Mutating an antibody Fv against a Flavobacterium lipocalin-like protein

Our target was a lipocalin-like domain-containing protein from Flavobacterium, possibly a single domain of it: MSCSESDDNSSGSNSQLVNEVKTLMASGNWRVSNYFDDVNETSNYQNFVFRFNPAVNSVSVTGGNITASGTFSVVDSASNDDSISLDADFNLNFSLPAPASLIELSDDWDILSYNNNEVNLIDVSGGNGGTDLLTFTRIP

We started from this Fv, numbered sequentially along each chain: VH: EVQLEESGGGLVTPGGSLRLSCAASGYTPGDPFVSWVRQTPEKRLEWVAFIIAGMNFTSYPDTVKGRFTISRDDAKNTLYLQMSSLQSEDTAMYYCTRGKSVSFKYWGRGTTLTVSS VL: QAVVTQESALTTSPGETVTLTCRSSTGAITDGHYPNWVQEKPDHLFTGLIGAKNNRLAGVPVRFSGSLIGGKAALTITGAQTEDEAIYFCALAYLQTWVFGGGTKLTVL

Predicted complex (target, then binder):
Amino acid sequence: MSCSESDDNSSGSNSQLVNEVKTLMASGNWRVSNYFDDVNETSNYQNFVFRFNPAVNSVSVTGGNITASGTFSVVDSASNDDSISLDADFNLNFSLPAPASLIELSDDWDILSYNNNEVNLIDVSGGNGGTDLLTFTRIP
Amino acid sequence: EVQLEESGGGLVTPGGSLRLSCAASGYTPGDPFVSWVRQTPEKRLEWVAFIIAGMNFTSYPDTVKGRFTISRDDAKNTLYLQMSSLQSEDTAMYYCTRGKSVSFKYWGRGTTLTVSS
Amino acid sequence: QAVVTQESALTTSPGETVTLTCRSSTGAITDGHYPNWVQEKPDHLFTGLIGAKNNRLAGVPVRFSGSLIGGKAALTITGAQTEDEAIYFCALAYLQTWVFGGGTKLTVL
């Protein structure tokens, strides 16, 4: 299933979008296929496998000899006038003892687009913070 | 320093096709926000394509949707704009642009497309 | 389609503060329109100055700043210099598309 904001309900009604993304992420294993923060840092995540459980707002990560966990949620976006992203947030939070690379992914991400195999996320900061990009891709 | 160089422009009759290329060099070849922007003979700037490198995200204005396709070759650090069904209104200087944020930071020198009988 | 409107021309003097504005036909501009400012100097020399959410881009002098004022996007040059004589374009995002304004010719006398 593939969805963009242009094909759904008008602005201000996002419950279908939120539920679709939750359902998508709840099944299967996921990897980071793109992470940009000032430079492309995707290689820092090449060994991590993500499993999401939206019912309890959690995400677990395994990779090599590590296991880590964090929180995950998809919620209706407070800003309905964002012209680049869909009206839902994809929230991640990792904290110690998780590795620093996972902690770096912690953010309130805006959803750019998704399909059955891919979720594209963006975070646009003011000042000199720039723009971060994050893509999760389903592992076949 | 980042340098962008467009090529492939020329004279085309209406209904024709042409592919533009944009080669990038310098310290930030991976900057992900990539666009084609054209300047018309009337000196107006018009955005014609947007791609976010590293993910499958492209966007086009209605005026070119279905006729223009943006693509990239990451190994060559090269951006392409495939254009078809060209009309006189497509006559312009075409620029590629690149940035780290949602921005139009770096621009090339441009390549000229003329669509004329 | 949305129309983005800018002053056609402004004149300032070295050392003065000047503000260029950008207006959307759809209503008040917010950070969600991701206002951008681009400078064109002679012989088609384009460079970006301000990116989304008023981000001053790499290498841009601190005298350039972006803001939202009274429902418009604004580019302020604090202490204008003669080399700032140029054409300045704003660009706004709408539904994952972009629209450029007509440009403001700034003369520094």
């Amino acid at each position: 299933m593939s969805c963009s904001e242009s094909d759904d309900n008008s602005s201000g009604s996002n419950s279908q979008l939120v539920n679709e993304v939750k359902t998508l992420m709840a099944s299967g294993n996921w990897r980071v296929s793109n992470y940009f923060d000032d430079v492309n840092e995707t290689s820092n995540y090449q060994n991590f496998v993500f499993r999401f459980n939206p019912a309890v707002n959690s995400v677990s990560v395994t990779g090599g000899n590590i296991t880590a966990s964090g929180t995950f949620s998809v919620v209706d976006s407070a800003s309905n006038d964002d012209s680049i992203s869909l009206d839902a947030d994809f929230n991640l939070n990792f904290s110690l003892p998780a590795p620093a690379s996972l902690i770096e992914l912690s953010d309130d991400w805006d959803i750019l687009s998704y399909n059955n195999n891919e979720v594209n996320l963006i975070d646009v900061s003011g000042g000199n913070g720039g723009t971060d990009l994050l893509t999760f891709t389903r592992i076949p | 320093e980042v340098q962008l160089e467009e090529s492939g422009g020329g004279l085309v009759t209406p209904g024709g096709s042409l592919r533009l290329s944009c080669a990038a060099s310098g310290y930030t070849p991976g900057d992900p926000f990539v666009s084609w922007v054209r300047q018309t003979p009337e000196k107006r700037l018009e955005w014609v394509a947007f791609i976010i490198a590293g993910m499958n995200f492209t966007s086009y204005p209605d005026t070119v949707k279905g006729r223009f396709t943006i693509s990239r070759d990451d190994a060559k650090n090269t951006l392409y704009l495939q254009m078809s069904s060209l009309q006189s209104e497509d006559t312009a200087m075409y620029y590629c642009t690149r940035g780290k944020s949602v921005s139009f930071k770096y621009w090339g020198r441009g390549t000229t497309l003329t669509v004329s009988s | 389609q949305a129309v983005v409107t800018q002053e056609s021309a402004l004149t300032t003097s070295p050392g003065e503060t000047v503000t260029l504005t950008c207006r959307s036909s759809t209503g008040a501009i917010t950070d969600g329109h991701y206002p951008n400012w681009v400078q064109e100097k002679p012989d088609h020399l384009f460079t970006g100055l301000i990116g989304a959410k008023n981000n001053r881009l790499a290498g841009v002098p601190v005298r350039f700043s972006g803001s939202l004022i009274g429902g418009k996007a604004a580019l302020t040059i604090t202490g204008a210099q003669t080399e700032d004589e140029a054409i300045y374009f704003c660009a706004l995002a709408y539904l994952q598309t972009w629209v450029f304004g007509g440009g403001t010719k700034l003369t520094v006398l």

Every structure and every effect on binding here was inferred by computation, and none was measured.

The first trial was L:Y94V, in CDR-L3 of the light chain, and the prediction for binding was favorable. Tyrosine and valine both only grazed the target's Ser83, so that contact explained little. Elsewhere, the heavy chain's H:Val102 lost a backbone hydrogen bond to target Thr131 and gained packing on Ile84, while L:Tyr34 met target Asp82 and L:Asn55 bonded to the Gly127 backbone. Perhaps the smaller side chain let the surrounding loops settle differently. This variant became our baseline.

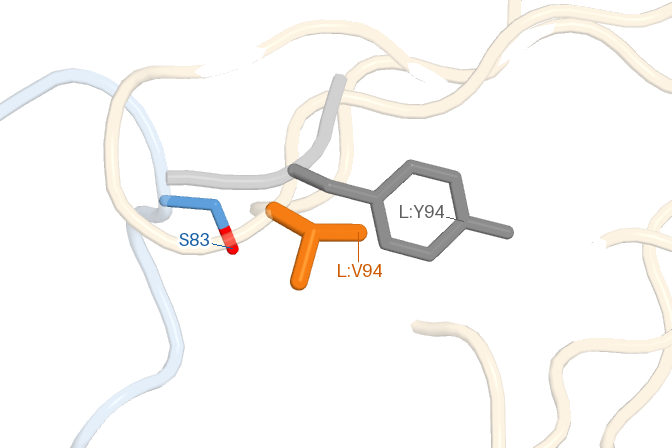
L:Y94V beside Ser83, with the old side chain gray, the new one orange, and target residues, written without a chain prefix, blue. The close-ups each come from a single predicted structure, whose polar contacts are dashed; a bond that most other predictions lack is treated as absent in the text.

Next came L:K53T, in CDR-L2, and predicted binding moved downward. The lysine had lain against target Val124 and Gly126. Threonine found no lasting contact, and L:Asn55 lost its bond to Gly127. It was probably too short to reach, so we kept the lysine.

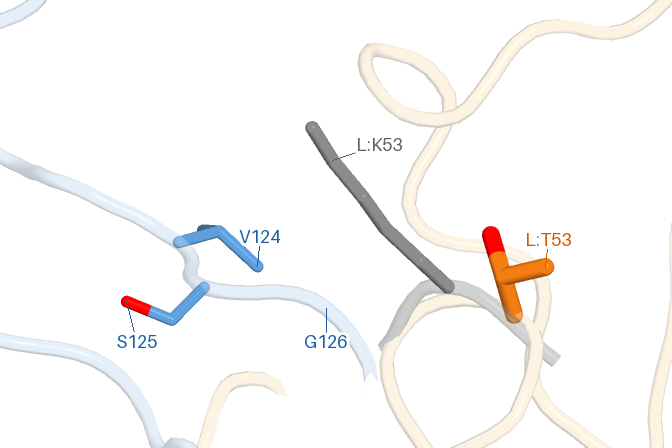
L:K53T near target Val124, Ser125 and Gly126.

The H:M55F variant, in CDR-H2, was one to drop, as it was predicted to bind worse. Methionine had touched target Asn120 and Leu133. Phenylalanine kept both and added Leu112 and Leu134, and CDR-H3 gained packing too, although L:Asn55 left Gly129. The contacts did not explain the decline, though a flexible chain may have suited these strands better than a rigid ring.

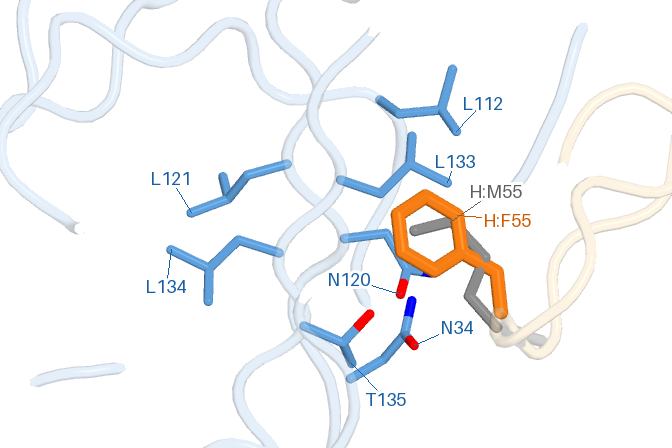
H:M55F with target Leu112, Asn120, Leu133 and Leu134.

L:A93Q, in CDR-L3, weakened modelled binding. Alanine had used its backbone to hydrogen-bond with target Ser83, whereas glutamine simply rested against Ser83 and Ile84. L:Asn55 gained contacts, but L:Tyr34 lost its hold on target Asp82 and H:Phe57 left Ser113. The longer side chain may have crowded the target loop, and alanine stayed.

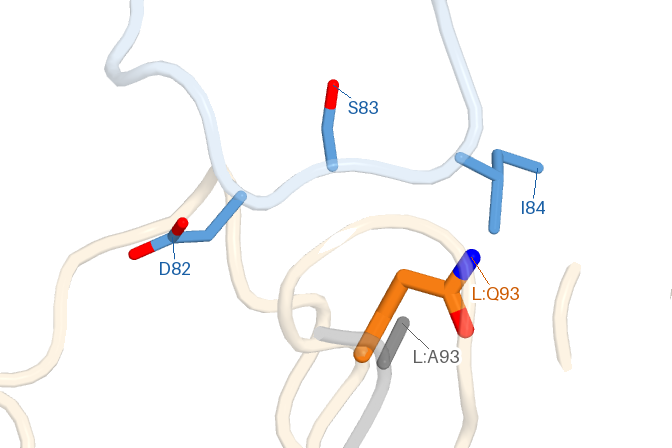
L:A93Q beside target Asp82, Ser83 and Ile84.

The pair H:P32I/L:L95G was predicted to leave the antibody better able to bind. In CDR-H1, isoleucine kept proline's contacts with target Phe36 and Leu133 and added Thr131. In CDR-L3, leucine had only brushed the target, while glycine made a backbone-to-backbone hydrogen bond with Ser83. H:Ile52, H:Ser101 and H:Val102 also gained contacts, though H:Lys100 lost its salt bridge to target Asp38. Fuller hydrophobic packing or a more pliable backbone could have helped, but we could not separate the two. Both entered the baseline.

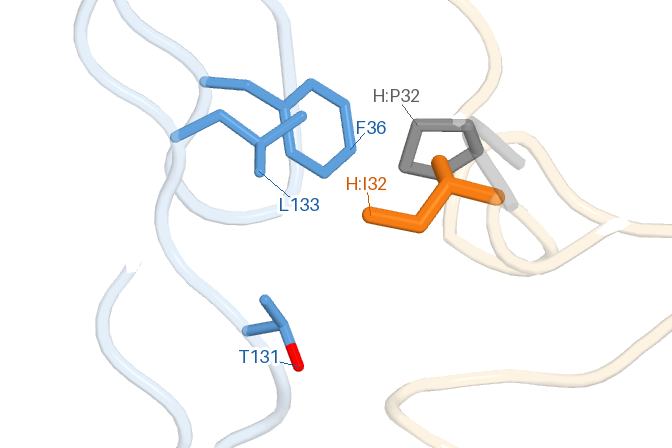
H:P32I with target Phe36, Thr131 and Leu133.

Computationally, the antibody carrying H:P29S/L:Q96R bound comparably to the baseline. In CDR-H1, proline had skimmed target Phe36, and serine bonded to the Asp38 backbone. In CDR-L3, arginine preserved most of glutamine's contacts, except the hydrogen bond to target Ile84. H:Ile32 also left Thr131, and L:Gly95 lost its bond to Ser83. Gains and losses may have cancelled, and we kept neither mutation.

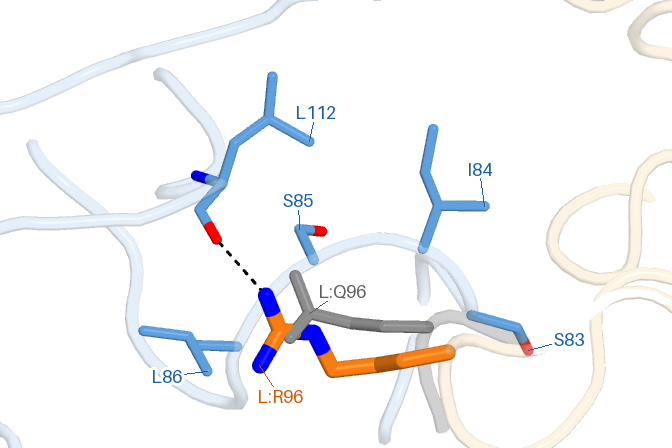
L:Q96R along target Ser83 to Leu86, with Leu112.

For H:F57N/H:S101R/L:G32K/L:K53E, the prediction was strongly unfavorable. In the baseline, H:Phe57 had covered target Leu112 and Ser113, while H:Ser101, L:Gly32 and L:Lys53 had hydrogen-bonded to Thr131, Ser83 and Val124, respectively. The variant could not be placed reliably on the target, so we had no new contacts to read and no single mutation to blame. The baseline stood.

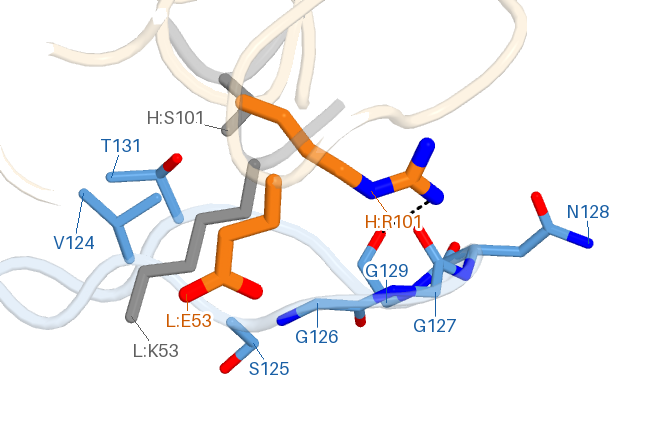
H:S101R and L:K53E with target Val124 to Gly129 and Thr131.

With H:K100W/H:S101H/L:T30N/L:G32H, predicted binding went down. In CDR-H3, tryptophan turned a faint touch on target Gly130 into packing, and histidine kept serine's bond to Thr131 while reaching Val124, Ser125 and Gly130. In CDR-L1, asparagine hardly engaged, and histidine reached target Ser79 and Asn80 but gave up glycine's backbone-to-backbone pairing with Ser83. L:Tyr34 also lost Asp82, and H:Ile32 lost Thr131. These losses may have outweighed the additions, and we set the variant aside.

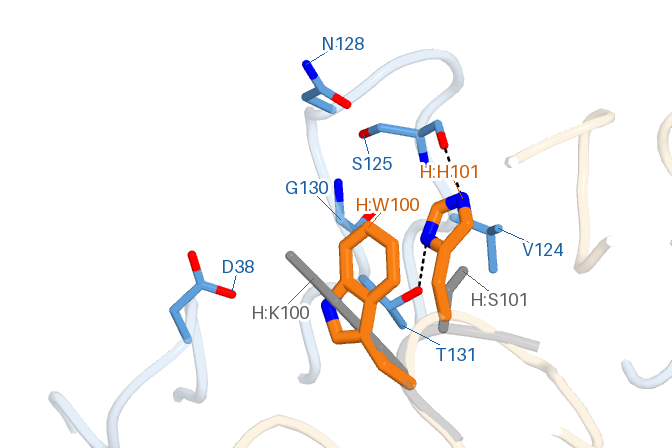
H:K100W and H:S101H near target Asp38, Val124, Ser125, Gly130 and Thr131.

The H:F33W/H:G54A/H:N56Q/L:G32V variant was a discard, expected to bind far worse. H:Phe33 had sat on target Ile122 and Thr131, whereas tryptophan lay on Ile84. H:Ala54 added packing on Phe36, H:Gln56 lost asparagine's faint contacts, and L:Val32 exchanged the backbone bond with Ser83 for packing. H:Ile52 left target Leu112, and L:Tyr34 left Asp82. All four side chains had grown, so crowding was plausible, though we could not say where.

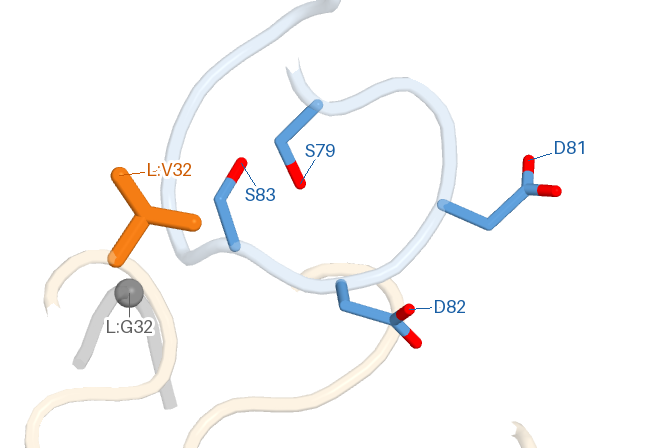
L:G32V near target Ser79, Asp81, Asp82 and Ser83.

H:G30I/L:Q96K had essentially no effect on predicted binding. In CDR-H1, glycine had hardly met the target, and isoleucine leaned on its Asp38. Lysine kept the backbone pairing with target Ser83 but bonded to Ser85 in place of Ile84 and Leu112. Notice that L:Tyr34 lost Asp82 here too, so that loss did not always mean a poorer design. We left the baseline alone.

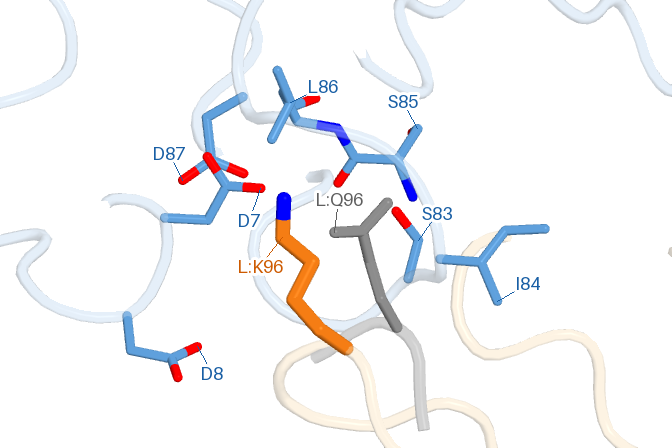
L:Q96K along target Ser83 to Asp87.

On its own, L:Q96R was predicted to leave the antibody about as able to bind as before. Like glutamine, arginine lay along target Ile84, Ser85 and Leu86 and bonded to the Ser83 and Leu112 backbones, though the bond to Ile84 went. L:Gly32 gained a bond to Ser83 as L:Gly95 lost one. Either long, polar-tipped side chain seemed to serve, and glutamine stayed.

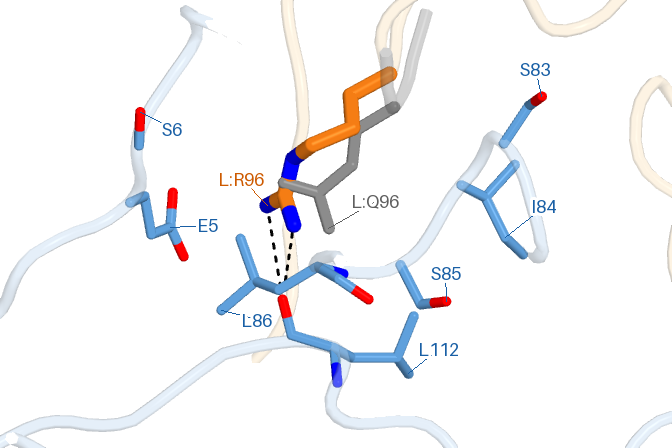
L:Q96R with target Ser83, Ile84, Ser85, Leu86 and Leu112.

In the computation, H:G30K/H:S101N/L:Y34R/L:A93G bound unfavorably compared with the baseline. H:Lys30 reached target Gly130, and H:Asn101 traded the Thr131 bond for bonds to Gly127 and Gly129. In CDR-L1, arginine bonded to target Ser83 but lacked tyrosine's hydrogen bond to Asp82 and its packing on Val124. L:Gly93 lost alanine's hold on Ser83, and L:Gly32 lost its pairing there too. A looser grip on that loop was a possible cause, and nothing was carried forward.

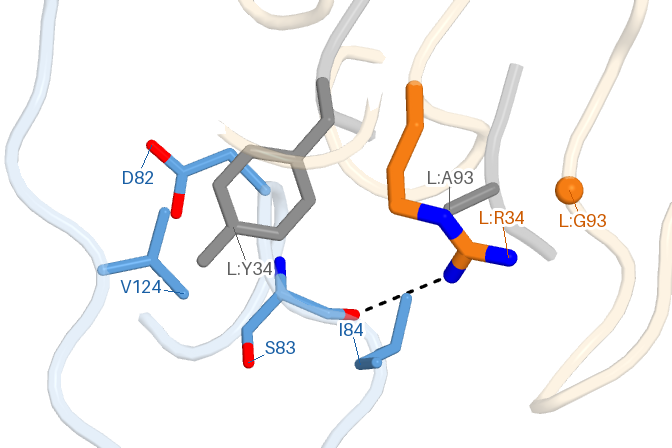
L:Y34R and L:A93G with target Asp82, Ser83, Ile84 and Val124.

Then came H:G30R/L:Q96F, with a very unfavorable prediction. Arginine reached target Asp38, which glycine had not. Phenylalanine kept glutamine's packing and its backbone pairing with Ser83, but a ring has no polar tip to bond with the Ile84 and Leu112 backbones. H:Ile32, H:Ile52 and L:Ala93 each lost some packing. Leaving those backbone groups without a partner may have been costly, although the arginine could also have contributed. We kept neither.

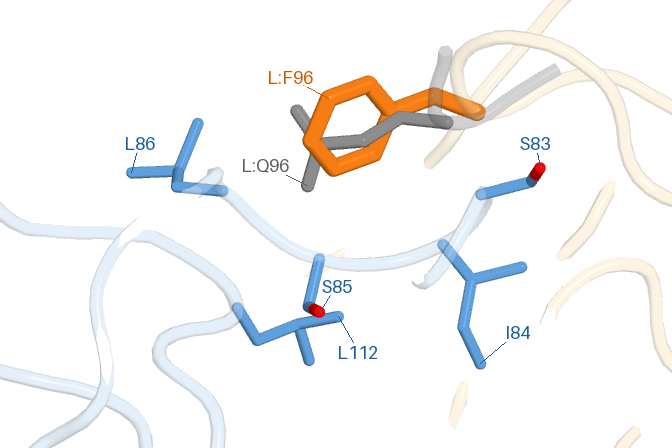
L:Q96F beside target Ser83 to Leu86 and Leu112.

With H:F57Y/L:Y34R, predicted binding fell steeply. H:Phe57 had rested on target Leu112 and Ser113, and L:Tyr34 had spanned Asp82, Ile84 and Val124. No trustworthy arrangement emerged for the variant, and the baseline held. Both trials containing L:Y34R had now fared poorly, which cast suspicion on it, but neither had isolated it.

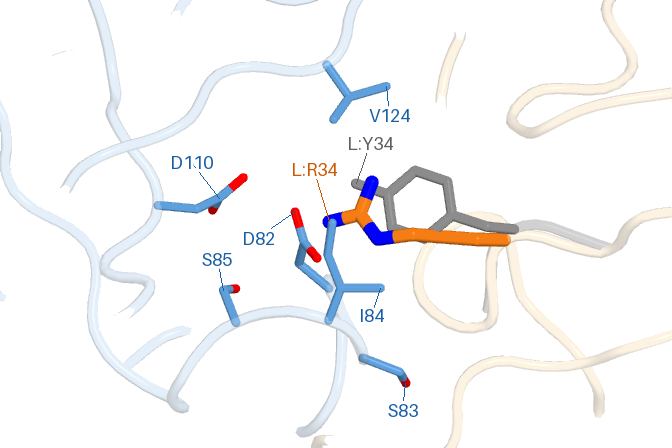
L:Y34R, laid onto the baseline's pose, near target Asp82, Ile84, Asp110 and Val124.

The H:K100R variant brought no predicted gain and no loss. Lysine in this CDR-H3 position had only brushed target Gly130, and arginine formed a salt bridge with Asp38. A charge pair on a loop may do little more than repay the cost of shedding water. We retained lysine.

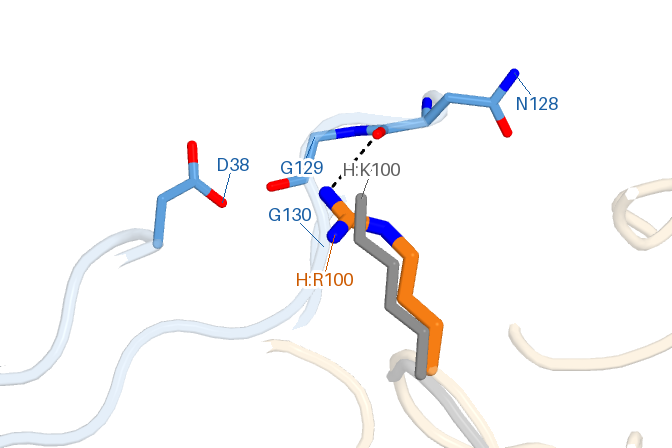
H:K100R with target Asp38 and Asn128 to Gly130.

H:V34L/H:I52F/H:V102I/L:Q96R improved predicted binding. In CDR-H2, phenylalanine kept isoleucine's contacts with target Leu112 and Leu133 and extended to Ile84 and Ile122. In CDR-H3, H:Ile102 kept Ile84 and exchanged Val124 for Ile122. Heavy-chain position 34 made no stable contact either way, and L:Arg96 kept glutamine's hydrogen bonds. H:Ala53 engaged target Asn34 and Phe36, and H:Pro29 met Val39, while H:Ser101 and L:Lys53 lost hydrogen bonds. Better filling of the hydrophobic patch was a reasonable inference, especially as L:Q96R alone had been neutral, but no one mutation could claim the credit. All four joined the baseline.

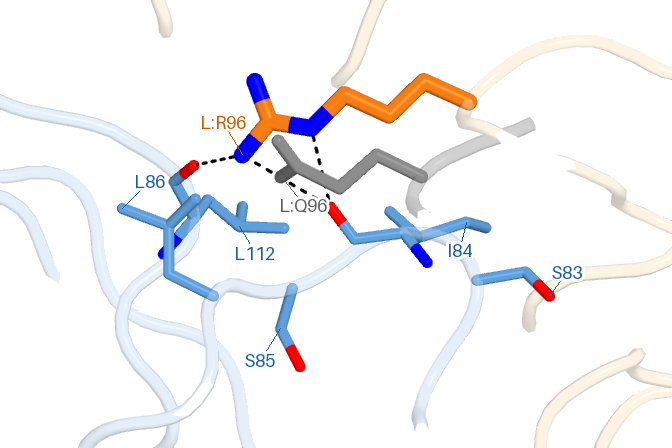
L:Q96R next to target Ser83 to Leu86 and Leu112.

H:G30D was expected to leave the antibody about equally able to bind. Glycine had hovered by target Phe36, Asp38 and Val39. Aspartate settled on Val39 as H:Pro29 left it, and H:Asn56 bonded to target Glu118 while L:Asn55 lost packing on Gly129. It looked like an even exchange, and glycine remained.

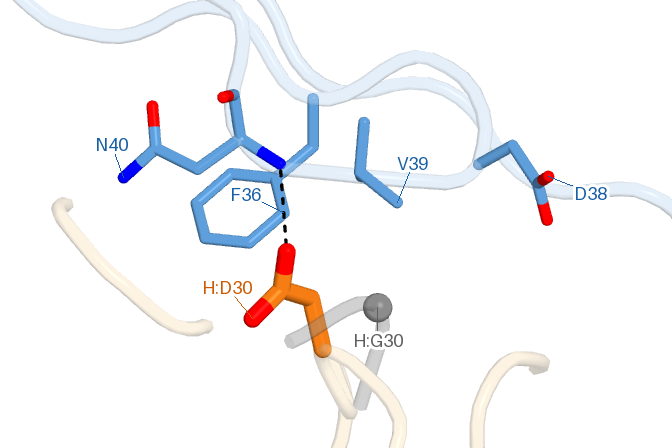
H:G30D near target Phe36, Asp38, Val39 and Asn40.

The best design therefore carried H:P32I/H:V34L/H:I52F/H:V102I/L:Y94V/L:L95G/L:Q96R. It was predicted to bind far better than the starting antibody, with a confidently modelled interface.

Its sequence was: VH: EVQLEESGGGLVTPGGSLRLSCAASGYTPGDIFLSWVRQTPEKRLEWVAFIFAGMNFTSYPDTVKGRFTISRDDAKNTLYLQMSSLQSEDTAMYYCTRGKSISFKYWGRGTTLTVSS VL: QAVVTQESALTTSPGETVTLTCRSSTGAITDGHYPNWVQEKPDHLFTGLIGAKNNRLAGVPVRFSGSLIGGKAALTITGAQTEDEAIYFCALAVGRTWVFGGGTKLTVL

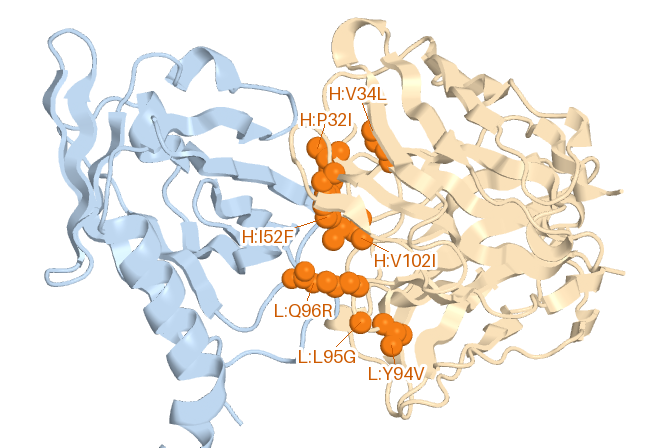
The final complex, with the target pale blue, the antibody pale orange and the changed side chains as orange spheres.

So what did this target want? The predictions favored hydrophobic heavy-chain residues over its strand residues Phe36, Leu112, Ile122 and Leu133 and its loop residue Ile84. H:Ile32, H:Phe52, H:Met55, H:Phe57 and H:Ile102 supplied that cover, although the new residues among them had all arrived alongside other mutations. Nearby, the backbones of H:Ala53 and H:Gly54 bonded to target Asn34, and H:Lys100 again paired with Asp38.

Along the target loop from Asp82 to Leu86, the predictions favored backbone hydrogen bonds and compact light-chain residues, namely L:Gly32, L:Ala93, L:Val94 and L:Gly95. With them went the ring of L:Tyr34 and a long, polar-tipped side chain at light-chain position 96, where glutamine, arginine and lysine all appeared acceptable. L:Lys53 reached target Val124, and L:Asn55 held the loop from Gly127 to Gly129.

The predictions argued against threonine at light-chain position 53, glutamine at light-chain position 93 and phenylalanine at heavy-chain position 55. Less directly, they argued against enlarging L:Gly32, replacing L:Tyr34 with arginine or putting phenylalanine at light-chain position 96. Extra contacts alone were not enough, and the favored designs covered the hydrophobic patch while keeping their backbone bonds to target Ser83.